Interviewer: What chemical problem does this site pose?

Designer: The target, an RNA polymerase sigma-70 factor from Sphingobacteriaceae, presents greasy, mostly helical surfaces interspersed with charges. A binder has to cover the hydrocarbon while leaving those charges a partner or access to water.

Interviewer: The target sequence is: MTAYSTYTDQEITTFLKEGDQLAFTEIYNRYSGLLYAYAFKLTADRDVTKDMTQELFISLWDNRSELELKTSLSAYLYTAIRYKFLKQVAHQKVKAGYAEKFLQTFESGISSTEDYIEEKDLIRTVEKLVSELPPKMARAFVMSKLEFRTHQEIAEELNISEKTVKNLISQAAVQLKPKIGLSLLTVILFS

The starting 65-residue minibinder is: MLPFFDEEDYKEFKEFMREFAERNKEEYKRVLEETGSEQAAASLIVRNSIKAIIRFLKQFIKRNQ

Computed backbone of the complex, before any changes:
Amino acid sequence: MTAYSTYTDQEITTFLKEGDQLAFTEIYNRYSGLLYAYAFKLTADRDVTKDMTQELFISLWDNRSELELKTSLSAYLYTAIRYKFLKQVAHQKVKAGYAEKFLQTFESGISSTEDYIEEKDLIRTVEKLVSELPPKMARAFVMSKLEFRTHQEIAEELNISEKTVKNLISQAAVQLKPKIGLSLLTVILFS
Amino acid sequence: MLPFFDEEDYKEFKEFMREFAERNKEEYKRVLEETGSEQAAASLIVRNSIKAIIRFLKQFIKRNQ
């Protein structure tokens, strides 16, 4: 608990920019564990994660006077940690290694004990889950999330309003996310 | 967006998926006519799209080795 424990992120950021060390400590207390957990999901390496997280907070302090929040402090910090990860994996071989690790982690979330996943087993799982949606909802979701069509393009093809498209996709996501967990759709939709 | 994709990787992936999906409209119609089932048509598109994603990722891994 610090002097700033009840202050908003916006208020604390203002004090941080003025060089207030207690404001920095409060930001660290609020976010260090969350950012560590997020970074560890990316790297699967405790030493690399620790270094990335420490480097992020050092950079935050060093550049505090020039800090400009375009959104929230939370969004800024998560974006910054992702950017540091991308800089670390700039080499093509390192990118391939992380992609392989994500495919393996992704596939193990579908198979509990027999740790191989065939392409068709993953496909069957996602097919089954999508087939449980009403047809128009399933179609809107696939066009948006797997084919990267705009809401306008989907609305025109399905002969419905863009508002209805947005609602169908949102409803599909709510219904599918708990059933899919760490599967292919979660990987595609969010990092 | 996958965490190991930079902006160029994501742009390439999105373009690949949009190009792959160009045939989905015709396939949807064909399956709907053959089966009478919108669910079967949607299932085919899901299956083909996921195969394309896996293919893209495998090619991404290979070319970055």
């Amino acid at each position: 608990m610090t002097a700033y424990s009840t202050y908003t992120d916006q208020e604390i950021t203002t004090f941080l920019k003025e060089g207030d060390q207690l404001a920095f400590t409060e930001i660290y207390n609020r976010y260090s564990g969350l950012l560590y957990a997020y970074a560890f999901k990316l790297t699967a390496d405790r030493d690399v994660t620790k270094d990335m997280t420490q480097e992020l907070f050092i950079s935050l302090w060093d550049n505090r006077s020039e800090l400009e929040l375009k959104t929230s402090l939370s969004a800024y910090l998560y974006t910054a940690i992702r950017y540091k990860f991308l800089k670390q994996v700039a080499h093509q071989k390192v990118k391939a290694g992380y992609a392989e690790k994500f495919l393996q982690t992704f596939e193990s979330g579908i198979s509990s004990t027999e740790d191989y996943i065939e392409e068709k087993d993953l496909i069957r799982t996602v097919e089954k889950l999508v087939s449980e949606l009403p047809p128009k909802m399933a179609r809107a979701f696939v066009m948006s999330k797997l084919e990267f069509r705009t809401h306008q393009e989907i609305a025109e093809e399905l002969n419905i309003s863009e508002k209805t498209v947005k609602n169908l996709i949102s409803q599909a996501a709510v219904q599918l996310k708990p059933k899919i967990g760490l599967s292919l759709l979660t990987v595609i939709l969010f990092s | 967006m996958l965490p190991f994709f930079d902006e160029e990787d994501y742009k390439e992936f999105k373009e690949f998926m949009r190009e792959f999906a160009e045939r989905n409209k015709e396939e949807y119609k064909r399956v709907l006519e053959e089966t009478g089932s919108e669910q079967a048509a949607a299932s085919l598109i899901v299956r083909n799209s996921i195969k394309a994603i896996i293919r893209f990722l495998k090619q991404f891994i290979k070319r970055n080795q």

What kind of evidence do we have?

Designer: Every structure and every effect on binding here is a computed prediction, not a measurement.

Interviewer: Does the binder mutation F to W at position 4 improve recognition of the target?

Designer: No, predicted recognition worsens. In the binder's opening loop, F4 rests against target Y98, A99 and F102. Tryptophan trades target F102 for K95, so the larger ring may fit this aromatic patch less well. The starting design remains the current lead.

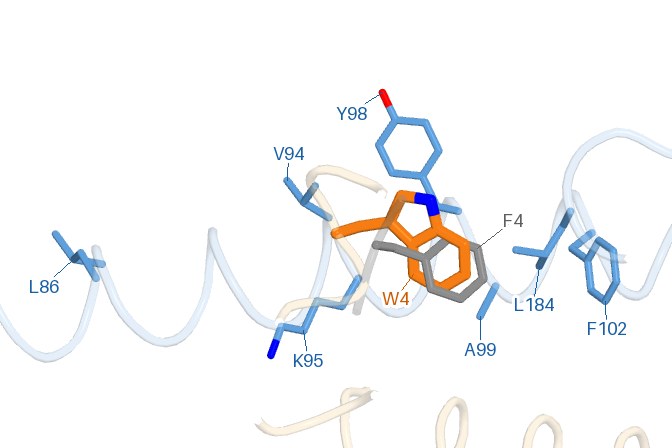
F to W at position 4 near target K95, Y98 and F102, with the old side chain gray, the new one orange and target residues blue. These views use one predicted model apiece and draw its polar contacts as dashes; a bond that most other predictions lack is treated as absent in the text.

Interviewer: Would I regret ordering M to N at position 17 with R to M at position 18?

Designer: Probably; predicted binding gets far worse. Both original residues, on the first helix, touch target F148, and R18 also pairs with target E153. The variant has no reliable placement, so its contacts cannot tell us which mutation matters.

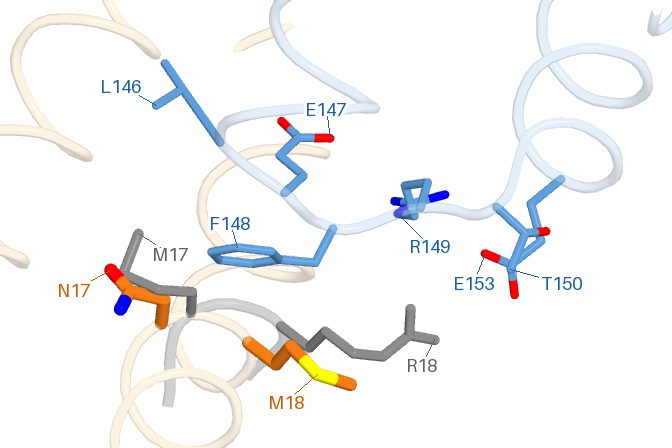
M to N at position 17 and R to M at position 18, near target F148 and E153.

Interviewer: Is F to L at position 13 a gain, a loss or neutral?

Designer: A predicted loss. F13, on the first helix, leans on target F148, while leucine finds no steady partner. Binder R18 also loses its hydrogen bond and salt bridge, suggesting that the ring helps seat this region.

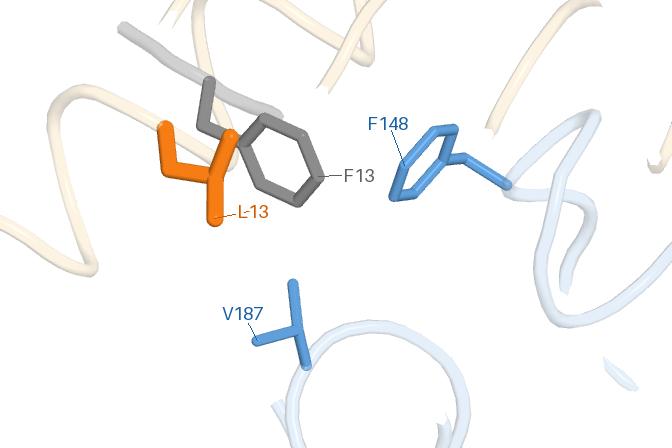
F to L at position 13, near target F148 and V187.

Interviewer: Does L to E at position 57 improve recognition?

Designer: No, modelled recognition is far worse. L57, on the second helix, meets target L103. The variant cannot be placed confidently, but burying a carboxylate against that hydrocarbon would plausibly be costly.

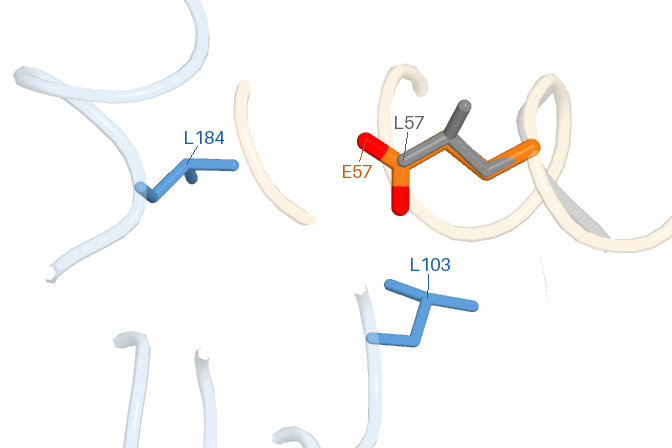
L to E at position 57, overlaid on the earlier pose, near target L103 and L184.

Interviewer: Would I regret M to I at position 17 with Q to E at position 39?

Designer: Probably; binding is expected to worsen. Isoleucine keeps target F148 and adds E147. On the second helix, glutamate keeps target S131 but loses P135. Either branching or the new charge could be responsible.

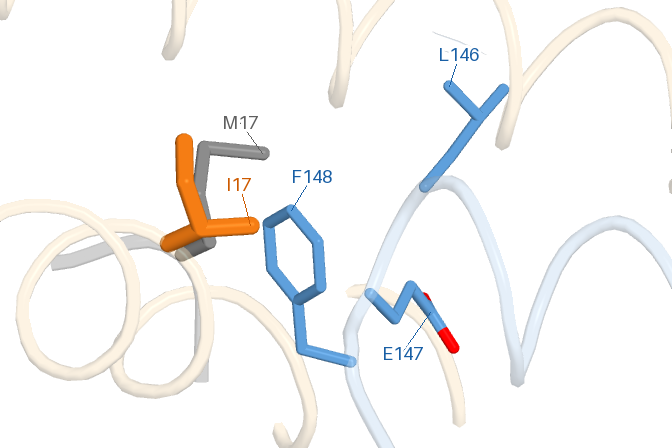
M to I at position 17, near target E147 and F148.

Interviewer: How would you label R to M at position 18 alone?

Designer: A computed loss. Methionine still touches target F148, but cannot reproduce arginine's hydrogen bond to that backbone or its salt bridge to target E153. The earlier pair fares worse still, suggesting that asparagine at binder position 17 adds harm there.

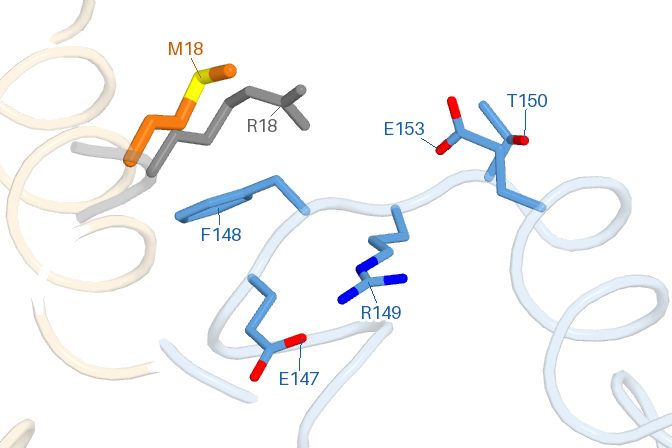
R to M at position 18, near target F148 and E153.

Interviewer: Is recognition better with F to I at position 4?

Designer: No, it is predicted to be worse. Isoleucine keeps target Y98 and reaches F85, but leaves A99 and F102. Being greasy is apparently not enough, and a flat ring may span this patch better.

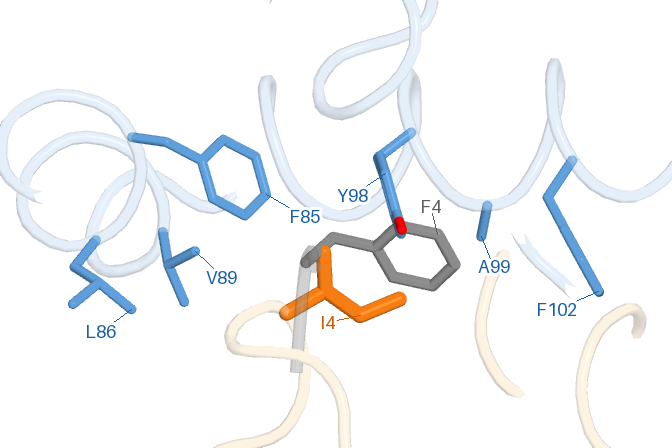
F to I at position 4, near target F85, Y98 and F102.

Interviewer: Would I regret ordering D to E at position 9 with R to K at position 18?

Designer: Probably; modelled binding declines. On the first helix, E9 preserves the salt bridge to target K95. K18 touches target F148 but lacks arginine's hydrogen bond and salt bridge. Positive charge alone may not suffice, though this round does not separate the mutations.

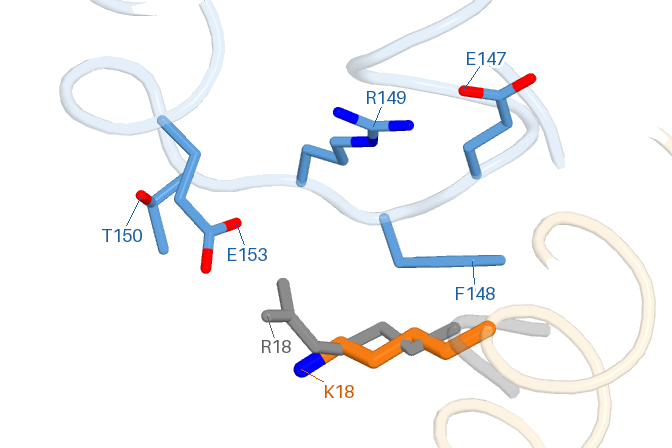
R to K at position 18, near target F148 and E153.

Interviewer: Gain, loss or neutral for F to L at position 4 with A to L at position 21?

Designer: A large predicted loss. The ring facing target Y98 and F102 goes, and the first helix gains bulk where A21 sits against target E147. Crowding is conceivable, but there is no dependable pose to explain the result.

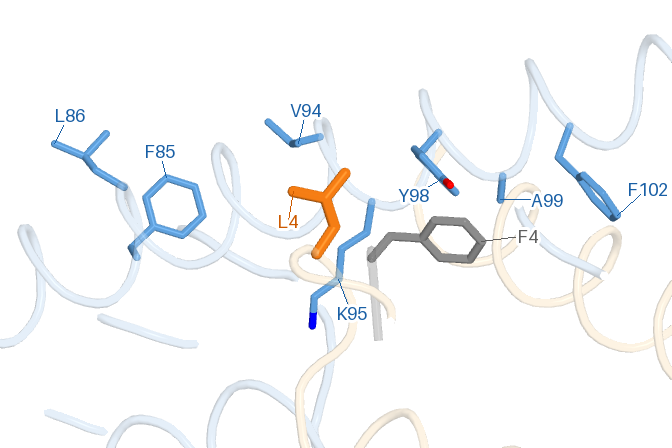
F to L at position 4, near target Y98, A99 and F102.

Interviewer: Does I to V at position 45 with F to H at position 60 improve recognition?

Designer: No, computed recognition worsens. Both lie on the second helix. Valine keeps target V142 and adds L146, while histidine loses phenylalanine's hold on target K95 and A99. The more polar ring may suit that surface poorly, but the binder also shifts, and neither mutation is isolated.

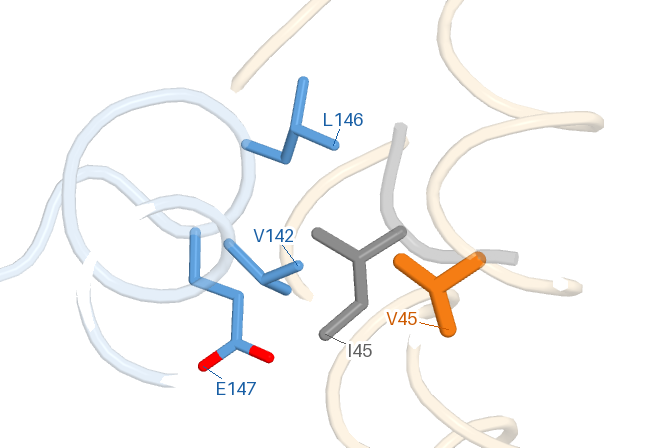
I to V at position 45, near target V142 and L146.

Interviewer: Is M to L at position 17 an order I'd regret?

Designer: Probably; predicted binding drops. Leucine still meets target F148, but binder F13 and K14 lose touch with it, and binder R18 loses its hydrogen bond there. Flexible methionine may let these neighbours settle around the ring.

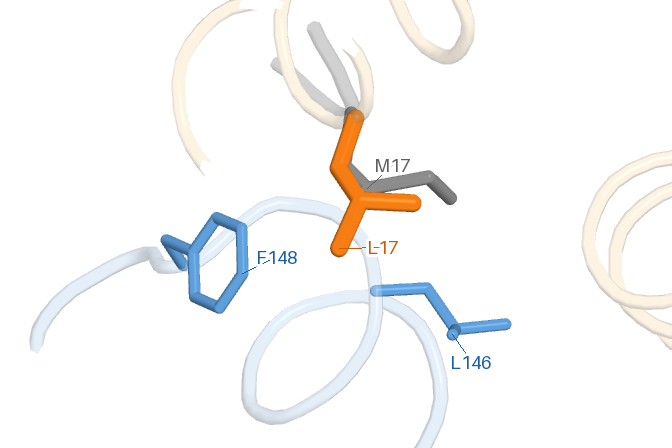
M to L at position 17, near target L146 and F148.

Interviewer: What label goes on M to Q at position 1 with L to E at position 2?

Designer: A predicted loss, and a large one. Binder M1 makes a backbone hydrogen bond with target S191, and binder L2 only grazes target V187. The variant has no trustworthy placement, and those modest contacts do not explain so large an effect.

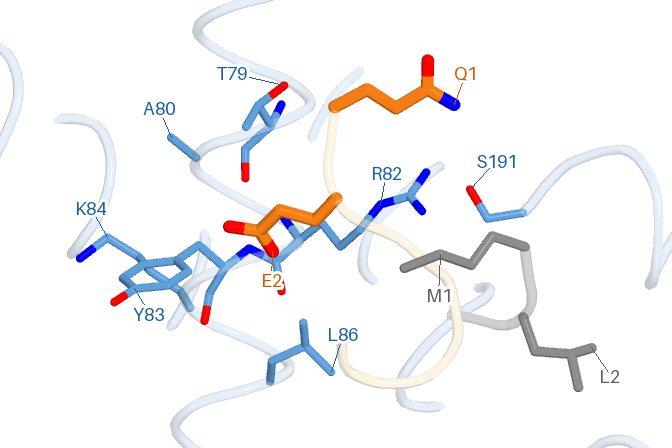
M to Q at position 1 and L to E at position 2, overlaid on the earlier pose, near target Y83, L86 and S191.

Interviewer: Does A to T at position 42 improve recognition?

Designer: Yes, predicted recognition improves. On the second helix, alanine has no steady partner, whereas threonine reaches target A138 and V142, probably filling a small gap. Binder S43 also gains a hydrogen bond to target E127, although binder R18 stops resting on target F148. This variant becomes the current lead.

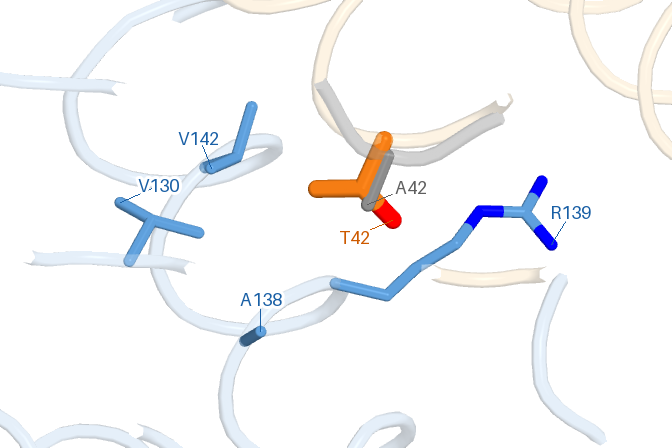
A to T at position 42, near target A138 and V142.

Interviewer: Would I regret adding F to A at position 4?

Designer: Probably; computed binding falls below the current lead's. Alanine gives up target Y98, A99 and F102, the binder shifts, and its D6 and D9 lose their salt bridges to target K95. The ring seems to anchor this end, and it stays.

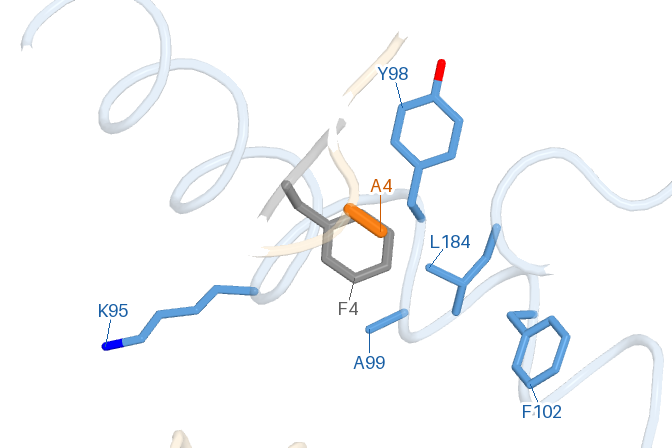
F to A at position 4, near target K95, Y98 and F102.

Interviewer: Gain, loss or neutral for F to Y at position 13 with A to L at position 41?

Designer: A predicted gain. Tyrosine keeps the aromatic contact with target F148. On the second helix, leucine lies against target R139, where alanine has no steady contact, and binder E38 gains a salt bridge to that arginine. Covering its hydrocarbon stem while pairing its charge may help, but neither mutation can take sole credit. Both join T42 in the current lead.

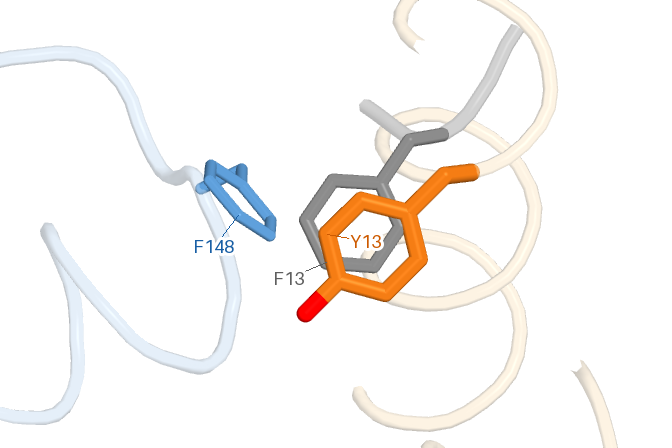
F to Y at position 13, near target F148.

Interviewer: Does I to V at position 61 improve recognition?

Designer: No; modelled recognition is about the same. Near the second helix's end, valine keeps isoleucine's contacts with target A99 and E100 and adds L103. Either branched side chain seems adequate, and the current lead keeps isoleucine.

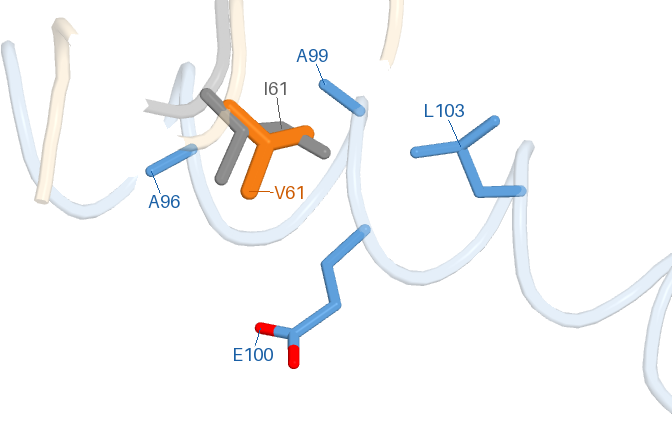
I to V at position 61, near target A99, E100 and L103.

Interviewer: Would I regret E to K at position 8 with F to Y at position 60?

Designer: Not really; predicted binding is essentially unchanged. Position 8, on the first helix, has no steady target contact with either charge. Tyrosine keeps target A99 but loses K95. Neither mutation is carried forward.

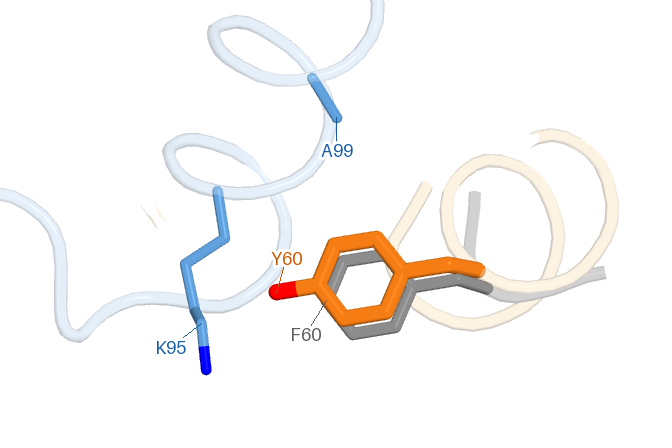
F to Y at position 60, near target K95 and A99.

Interviewer: Which design is best overall?

Designer: The one carrying A to T at position 42, F to Y at position 13 and A to L at position 41. It is predicted to bind far better than the start, with a confidently modelled interface.

Its sequence is: MLPFFDEEDYKEYKEFMREFAERNKEEYKRVLEETGSEQALTSLIVRNSIKAIIRFLKQFIKRNQ

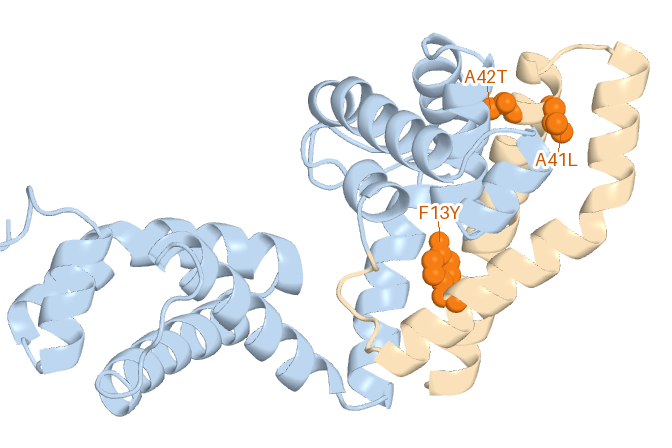
The final complex, with the target pale blue, the binder pale orange and side chains that differ from the start as orange spheres.

Interviewer: What does this target want from a binder?

Designer: The predictions favor phenylalanine at position 4 against target Y98, A99 and F102, with nearby binder acids pairing with target K95. Around target F148, they favor an aromatic ring at 13, methionine at 17 and arginine at 18, which reaches both the target backbone and E153.

On the second helix, they favor threonine at 42, leucine at 41 (seen only alongside tyrosine at 13), and hydrophobic side chains at 57, 60 and 61. They argue against resizing position 4, putting an acid at 57, making the first two residues polar together, or giving up the polar bonds of binder R18.